The target is a helix-turn-helix domain-containing protein from Clostridium, or possibly one domain of it: MDEGQVLKTTIHLRQYRELAGLSVYKLSNLTGISRQSIMKIEKGSQPTANMIMKLCIALNVTPNELLGWEEKLNGERRITGGNDN

The starting binder is an antibody Fv: VH: QVHLVQSGSELKKPGASVKVSCKASGYISSLQPIKWVRQAPGQGLEWMGWILQAFGMKAYAQGFTGRFVFSLDTSVDTAFLEISSLKTEDTGIYYCATSQDVSGSDFFGVFWNMDVWGRGTLVTVSS VL: QSVLTQPPSASGTPGQSVNISCSGSSSNIGRSYVYWYQQLPGTAPKLLIYRDNERPSGVPDRFSGSKSDTSASLAISGLRSEDEADYYCATPPIGIGGMLFGGGTKLTVL

This is the structural model for those sequences.
């Protein structure tokens, strides 16, 4: 099921960046990822593995959190209580 | 197993520069940052930032984005902190710290650990 | 941005218990692990608690950490004179790319 819409909604980059109070510019400076690439990823472009690791370090989130991995596997919002630190 | 050996005390005048070294003996993963912490006389611990071998990433806390530079020389397993245009308020002890823990499933649970500390480098800036 | 608030001092007598609080927010303690550091006079800090409540090897079990939504606490039971030190909470908040320290608590043992 490789639909472009699924890929555009799989990664929570904007959510975590905004929660952190970071502009695209500041996140770009922290990670070395270009502003254009960050904006494309927020619009559904697929990041590389290295980009995911850099973003996770800068945002202090796990890859599972950034990707929404458990939400995708379970397919529902009935995932409760399991994603807190 | 991992030890961080920091360079000795420095006495400097305002306007000079200083470069503090932090040599690791023992293995440190390229995914473990070297963290820098300052403590002014009689004050608490103040986060300065970190430098990571992997990805060439480094970050500075607010207030440390100008005159402070972190670098690594991996050929001698040494991290450096350089402070330019020294001011009297730069007086303090500068610590480097890292972790020797490596985690399989909980990487970020240990990434920010500081269980290995250097003894600190006293930098005194006075006229 | 975020601040971790600790009482500036705490005190107790030998054998008693003391708690040191650390107040934060949903953007730091509420999302990230809490760490505690002990700094004896004239020495480098020592990691005392990591991952909210875990002790490194060599830290006695009379030191314990706990965490609620946006606050953390360090408990020291069986207080001893050698526990007289400064204690710092720390946490890496989302989006700062680093660590946030509390202001520290000076513990006096009478």
């Amino acid at each position: 099921m490789d639909e472009g819409q699924v890929l555009k909604t799989t990664i929570h980059l904007r959510q975590y960046r905004e929660l952190a109070g970071l502009s695209v510019y500041k996140l770009s400076n922290l990670t070395g990822i270009s502003r254009q690439s960050i904006m494309k990823i927020e619009k559904g472009s697929q990041p590389t593995a290295n980009m995911i690791m850099k973003l996770c370090i800068a945002l202090n989130v796990t890859p599972n959190e950034l990707l929404g991995w458990e939400e995708k596997l379970n397919g529902e919002r009935r995932i409760t209580g399991g994603n807190d630190n | 197993q991992v030890h961080l050996v920091q360079s000795g005390s420095e006495l400097k005048k305002p306007g000079a520069s200083v470069k503090v070294s932090c040599k690791a003996s023992g293995y440190i993963s390229s995914l473990q940052p070297i963290k820098w912490v300052r403590q002014a006389p009689g004050q608490g611990l103040e986060w300065m930032g970190w430098i990571l071998q992997a990805f060439g990433m480094k970050a500075y806390a607010q207030g440390f984005t100008g005159r402070f530079v972190f670098s690594l020389d991996t050929s001698v397993d040494t991290a450096f902190l350089e402070i330019s245009s020294l001011k009297t308020e730069d007086t303090g002890i500068y610590y480097c710290a890292t972790s020797q823990d490596v985690s399989g499933s909980d990487f970020f649970g240990v990434f920010w650990n500081m269980d290995v500390w250097g003894r600190g480098t006293l930098v005194t800036v006075s006229s | 941005q975020s601040v971790l608030t600790q009482p500036p001092s705490a005190s107790g007598t030998p054998g008693q218990s003391v708690n040191i609080s650390c107040s934060g927010s949903s953007s730091n303690i509420g999302r990230s692990y809490v760490y505690w550091y002990q700094q004896l006079p004239g020495t480098a800090p020592k990691l005392l608690i990591y991952r909210d409540n875990e002790r490194p090897s060599g830290v006695p079990d009379r030191f314990s950490g706990s965490k609620s939504d946006t606050s953390a606490s360090l408990a020291i039971s069986g207080l001893r004179s050698e526990d007289e030190a400064d204690y710092y909470c720390a946490t890496p908040p989302i989006g700062i790319g680093g660590m946030l320290f509390g202001g520290g608590t000076k513990l006096t043992v009478l």

The site centres on a target helix carrying Met53, Lys54 and Ile57, and the following loop with Asn60 and Val61. VH lays mostly aromatic side chains against the helix, VL reaches target Leu19 and Ala20, and both chains hydrogen-bond to target Asn60. Residues are numbered sequentially along each chain, not by an antibody scheme. All complexes here are modelled, and the outcomes drawn from them are predictions, not measurements.

## Round 1: VL 52 and 96

VL aspartate 52 goes to asparagine and VL isoleucine 96 to proline. Asp52 has no lasting target contact, and Ile96, in CDR-L3, only grazes target Ala58. The pair is predicted to strengthen binding and gives the new working design.

Pro96 rests against target Leu22, Leu30 and Ala58, the binder shifts, and VH Phe107 reaches target Ile57. The compact ring plausibly suits this nonpolar patch, although the two edits' effects cannot be separated.

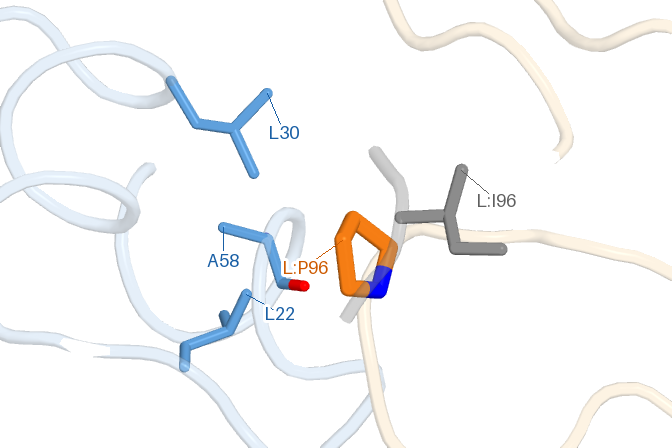
VL isoleucine 96 (gray) to proline (orange), with target Leu22, Leu30 and Ala58 in blue. In every panel, a dashed line is a polar contact in that particular model; the text counts only contacts that most of the models share.

## Round 2: VH 33

VH proline 33, a CDR-H1 residue that does not engage the target, goes to alanine. The variant ranks about the same and is set aside. Ala33 also stays clear, and a new contact between VH Phe108 and target Met53 brings no evident advantage.

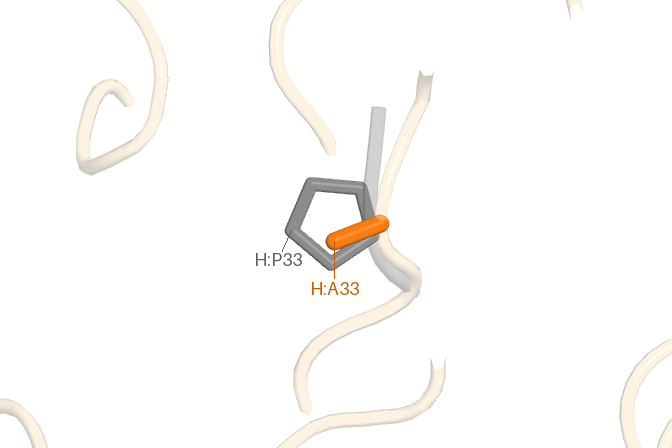
VH proline 33 to alanine, with no target residue close enough to draw.

## Round 3: VL 94

VL isoleucine 94, which lies against target Tyr16, Leu19 and Ala20, goes to tyrosine. Predicted affinity holds level, and Ile94 stays.

Tyr94 keeps those partners and adds target Val61. In the shifted complex, VL Arg31 hydrogen-bonds to the target Asn60 backbone and forms a salt bridge with target Glu65. The patch seems to accept a larger side chain without rewarding it.

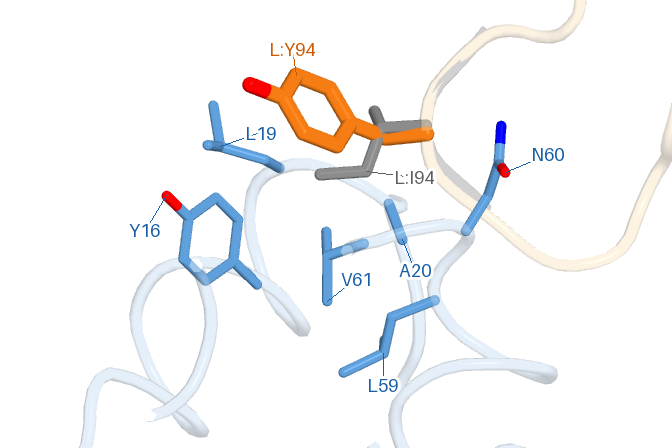
VL isoleucine 94 to tyrosine, near target Tyr16, Leu19, Ala20 and Val61.

## Round 4: VH 109

VH glycine 109, in CDR-H3 and without a stable target partner, goes to proline. The edit is computed to be neutral and is not kept. Pro109 finds no partner either, though VH Leu31 meets target Met53. The loop apparently tolerates a stiffer backbone here.

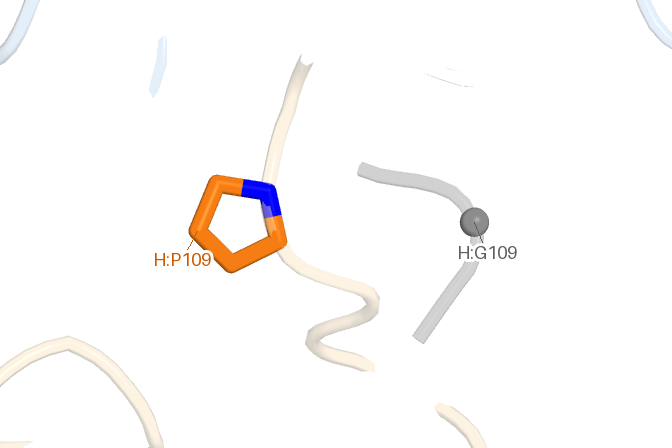
VH glycine 109 to proline, with the old binder laid onto the new pose and no target residue in range.

## Round 5: VL 95

VL glycine 95, whose backbone hydrogen-bonds to that of target Leu59, goes to methionine. Predicted affinity falls, so glycine remains.

The bond disappears, the binder moves, and Met95 merely brushes target Ala20. Having no side chain, glycine probably allows the close approach or loop shape that the bond requires.

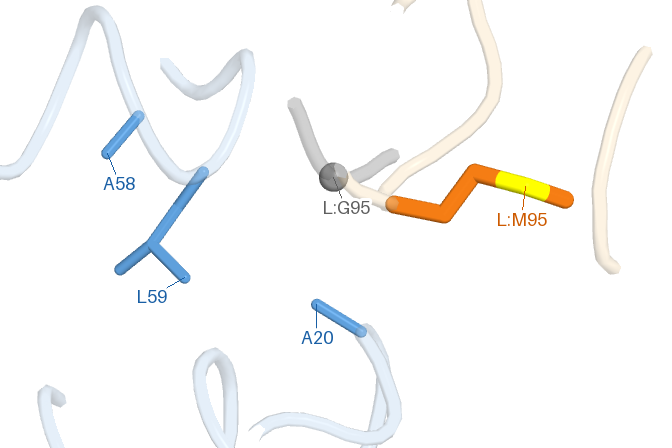
VL glycine 95 to methionine, near target Ala20, Ala58 and Leu59.

## Round 6: VL 35 and 95

VL tyrosine 35, which has no regular target contact, goes to phenylalanine, and VL glycine 95, bonded to target Leu59, to serine. The variant ranks worse and is dropped.

Ser95 loses the backbone bond and only skims target Ala20, while VH Phe107 leaves target Ile57. Even a small side chain may be too much at 95, though Phe35 could contribute.

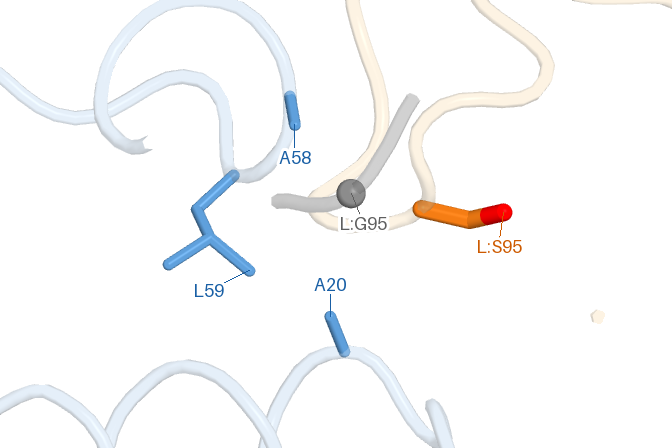
VL glycine 95 to serine, near target Ala20, Ala58 and Leu59.

## Round 7: VH 108 and VL 30

VH phenylalanine 108 goes to tyrosine and VL glycine 30 to threonine. Phe108 sits against target Cys56, Ile57, Thr62 and Pro63, while Gly30 grazes target Arg77. The pair is computed to be unfavorable and is discarded.

Tyr108 lies against target Asn60 and Thr62, and Thr30 has no lasting contact. A hydroxyl is costly to bury and may draw the ring out of its largely nonpolar seat, but neither edit is tested alone.

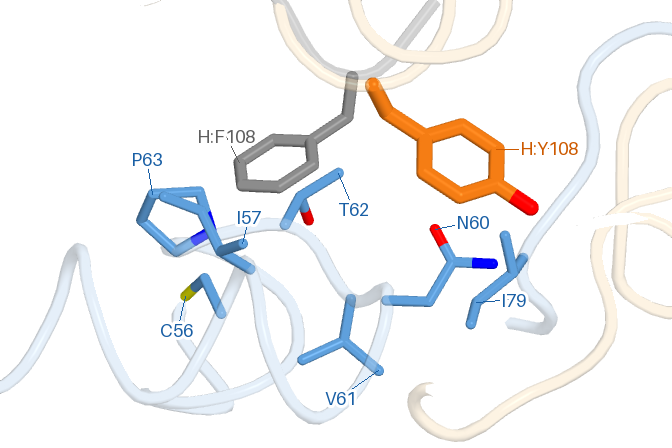
VH phenylalanine 108 to tyrosine, near target Cys56, Ile57, Asn60, Thr62 and Pro63.

## Round 8: VL 30 and 95

VL glycine 30, lightly touching target Arg77, goes to alanine, and VL glycine 95, the backbone partner of target Leu59, to lysine. This is predicted to weaken binding, and both glycines stay.

Ala30 sits clear of the target and Lys95 just reaches target Ala20. As the binder shifts, VH Leu31 meets target Met53 and VH Phe55 meets target Asn50. The lost Leu59 bond, common to all three replacements of Gly95, is the likeliest cause.

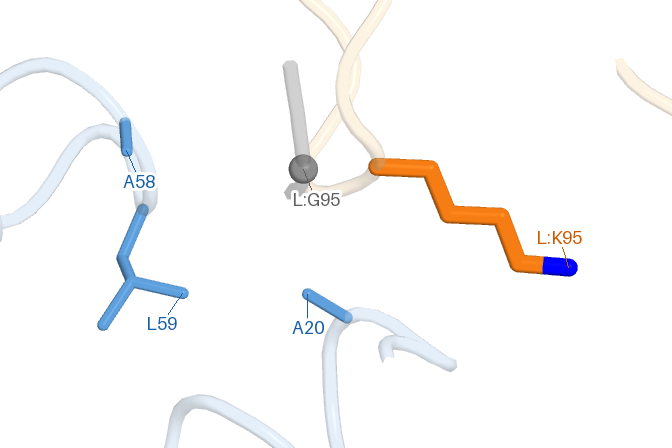
VL glycine 95 to lysine, near target Ala20, Ala58 and Leu59.

## Round 9: VH 109

VH glycine 109, still free of the target, goes to arginine. Predicted affinity is essentially unchanged, and the working design stands. Arg109 gains no stable partner, which may be why its charge matters little. VH Phe108 trades target Ile57 and Thr62 for Met53.

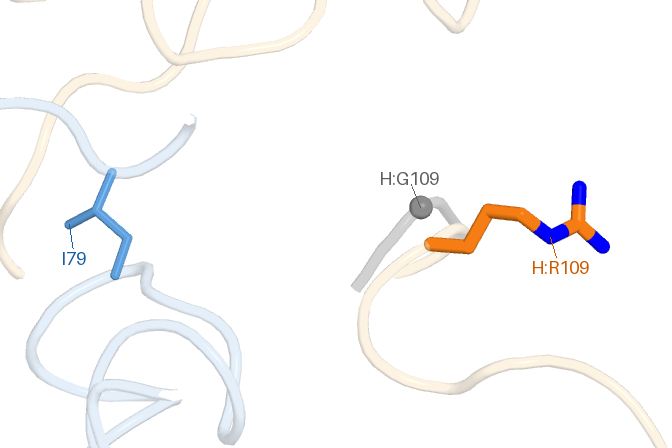
VH glycine 109 to arginine, with target Ile79.

## Round 10: VH 58

VH lysine 58, in CDR-H2 and just within reach of target Leu30, goes to glutamine. It ranks about level and is not adopted. Gln58 makes the same glancing contact, suggesting that the positive charge adds little.

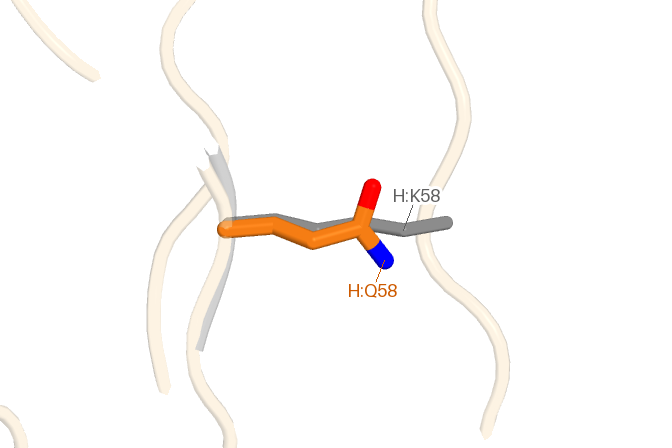
VH lysine 58 to glutamine, with no target residue close enough to draw.

## Round 11: VL 31

VL arginine 31, in CDR-L1 and loosely touching target Leu19, Arg77 and Arg78, goes to glutamate. Predicted affinity falls sharply, and arginine is retained.

The variant cannot be placed reliably on the target, so its contacts are unknown. The nearby target arginines might have been expected to welcome an acid. Repulsion from target Glu65, which pairs with VL Arg31 in round 3, is one tentative explanation.

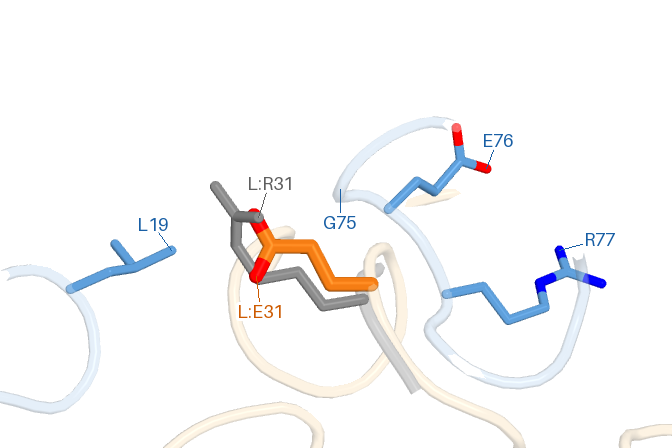
VL arginine 31 to glutamate, laid onto the earlier design's pose near target Leu19, Gly75, Glu76 and Arg77.

## Round 12: VH 58 and VL 92

VH lysine 58, at the edge of target Leu30, goes to serine, and VL proline 92, whose backbone hydrogen-bonds to target Asn60, to threonine. The variant ranks better and becomes the working design.

The binder shifts, and Thr92 keeps the backbone bond while also bonding to Asn60 through its side chain. Ser58 still only brushes Leu30. The threonine hydroxyl offers a plausible explanation, though Ser58 may share the credit.

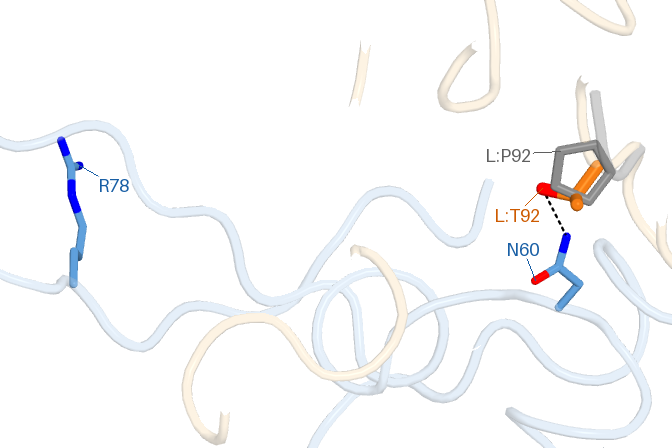
VL proline 92 to threonine, near target Asn60 and Arg78.

## Round 13: VL 93

VL proline 93, also bonded to target Asn60 through its backbone, goes to glutamate. The edit is computed to be favorable and is carried forward.

Glu93 keeps that bond, while VL Thr92 loses its backbone one. Along the target's C-terminal tail, VL Tyr33 now touches Gly81, and VL Asn52 and Lys67 hydrogen-bond to the backbones of Gly82 and Gly81 respectively. The glutamate side chain has no target partner, so the gain is probably indirect, perhaps from relaxing the loop.

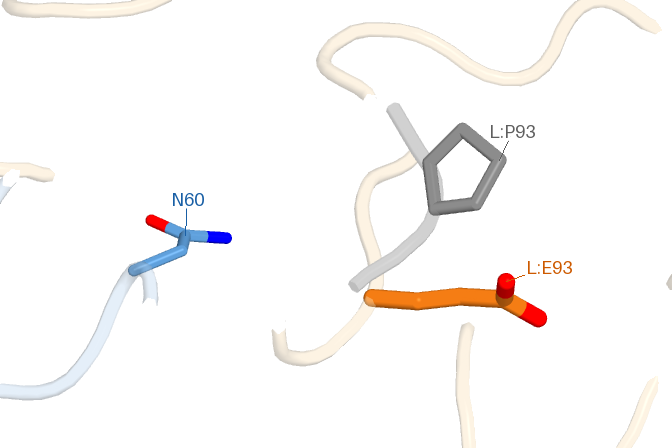
VL proline 93 to glutamate, with target Asn60.

## Round 14: VH 33

VH proline 33, still without a target partner, goes to alanine in the updated working design. Predicted affinity rises, and the edit is kept.

Ala33 makes no lasting contact. VH Phe107 and Phe108 both gain target Met53, while Phe108 leaves target Val61 and Thr62 and VH Met57 leaves target Leu30. The benefit may come from CDR-H3 resettling. The same edit is neutral in round 2, so its value appears to depend on the intervening changes.

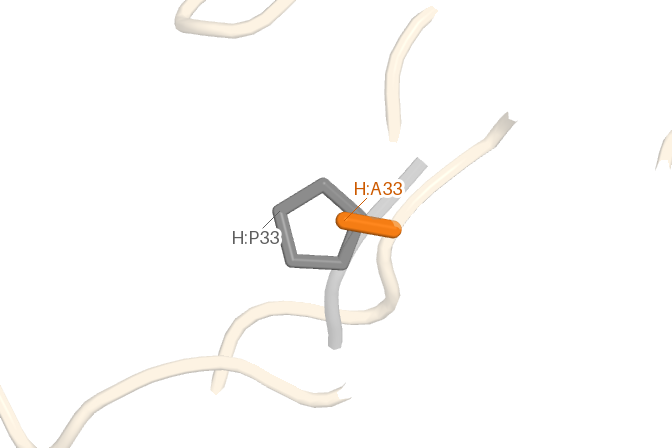
VH proline 33 to alanine, with no target residue in drawing range.

## Round 15: VH 109

VH glycine 109, which remains unengaged, goes to aspartate. The ranking hardly moves, and glycine stays. Like proline and arginine before it, Asp109 forms no stable contact, so this position seems indifferent to side-chain chemistry.

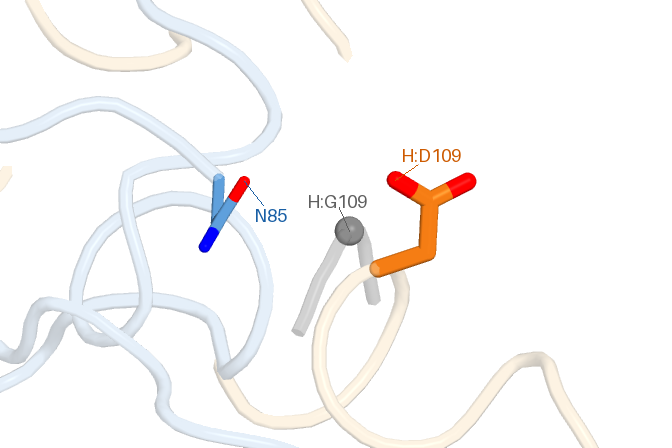
VH glycine 109 to aspartate, with target Asn85.

## Round 16: VL 32 and 96

VL serine 32, grazing target Gly82 and Asn83, goes to arginine, and VL proline 96, seated on target Leu22 and Leu30, to isoleucine. The pair is predicted to weaken binding greatly and is rejected.

Arg32 gains a hydrogen bond to the target Asn60 backbone and a salt bridge with target Glu65. However, Ile96 leaves the leucines and only skims Asn60, and VL Ile94 loses target Ala20. The lost nonpolar fit probably outweighs the polar gains, consistent with round 1, although Arg32 may itself be disruptive.

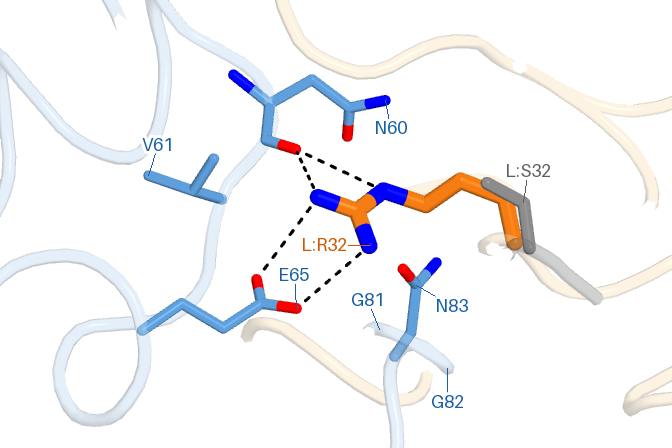
VL serine 32 to arginine, near target Asn60, Glu65, Gly82 and Asn83.

## Round 17: VH 57 and VL 94

VH methionine 57 goes to arginine and VL isoleucine 94 to valine. Met57 lies among target Thr31, Lys54, Ile57 and Ala58, and Ile94 against target Tyr16, Leu19, Ala20 and Val61. The variant ranks worse, and neither edit is kept.

Val94 retains the same partners. Arg57 keeps only Thr31 and hydrogen-bonds to the target Asn29 backbone. The binder shifts, taking VH Phe55 off target Asn50 and Met53, and VH Phe107 off Met53. A positive charge probably fits poorly in this nonpolar spot beside target Lys54, though the smaller valine may also cost something.

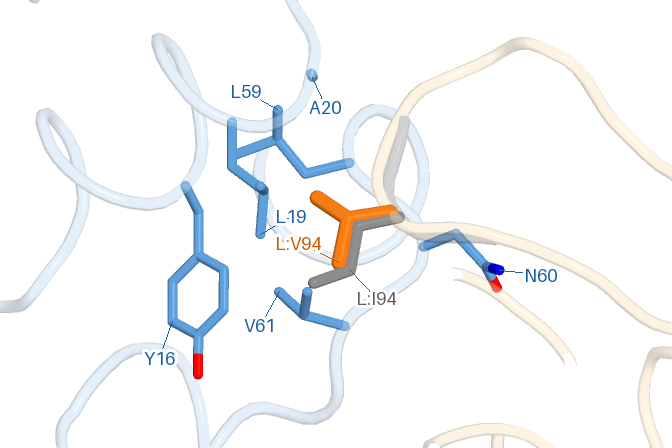
VL isoleucine 94 to valine, near target Tyr16, Leu19, Ala20 and Val61.

## The resulting design

The best design overall is the working design from round 14: VH: QVHLVQSGSELKKPGASVKVSCKASGYISSLQAIKWVRQAPGQGLEWMGWILQAFGMSAYAQGFTGRFVFSLDTSVDTAFLEISSLKTEDTGIYYCATSQDVSGSDFFGVFWNMDVWGRGTLVTVSS VL: QSVLTQPPSASGTPGQSVNISCSGSSSNIGRSYVYWYQQLPGTAPKLLIYRNNERPSGVPDRFSGSKSDTSASLAISGLRSEDEADYYCATTEIGPGGMLFGGGTKLTVL

It carries VH Ala33 and Ser58 with VL Asn52, Thr92, Glu93 and Pro96. It ranks far better than the start, and its interface is predicted with confidence.

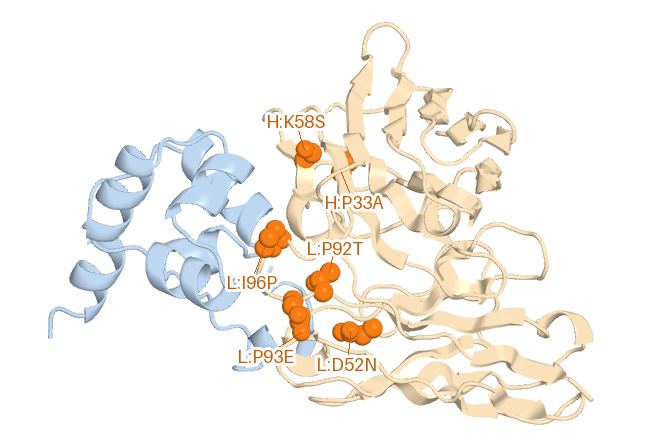
The final complex, with the target pale blue, the binder pale orange and side chains that differ from the start as orange spheres.

## What this target wants

The predictions favor nonpolar cover around target Met53 and Ile57, supplied by aromatic VH Trp50, Phe55, Phe107 and Phe108 and flexible VH Met57. Target Asn60 takes hydrogen bonds from VH Trp112, VL Thr92 and the VL Glu93 backbone. CDR-L3 fares best with a hydrophobic side chain at VL 94 against target Tyr16, Leu19, Ala20 and Val61, glycine at VL 95 to bond with target Leu59, and proline at VL 96 against target Leu22 and Leu30. At the rim, positive VL Arg31 pairs with target Glu65, and VL Tyr33 touches target Gly82.

The predictions argue against glutamate at VL 31 and against replacing VL Gly95. Less certainly, because they come in pairs of edits, they disfavor tyrosine at VH 108, arginine at VH 57, and VL Arg32 combined with Ile96. VH 109 offers little to gain, whereas replacing the prolines at VL 93 and, in a suitable background, VH 33 appears to help neighbouring residues settle onto the target.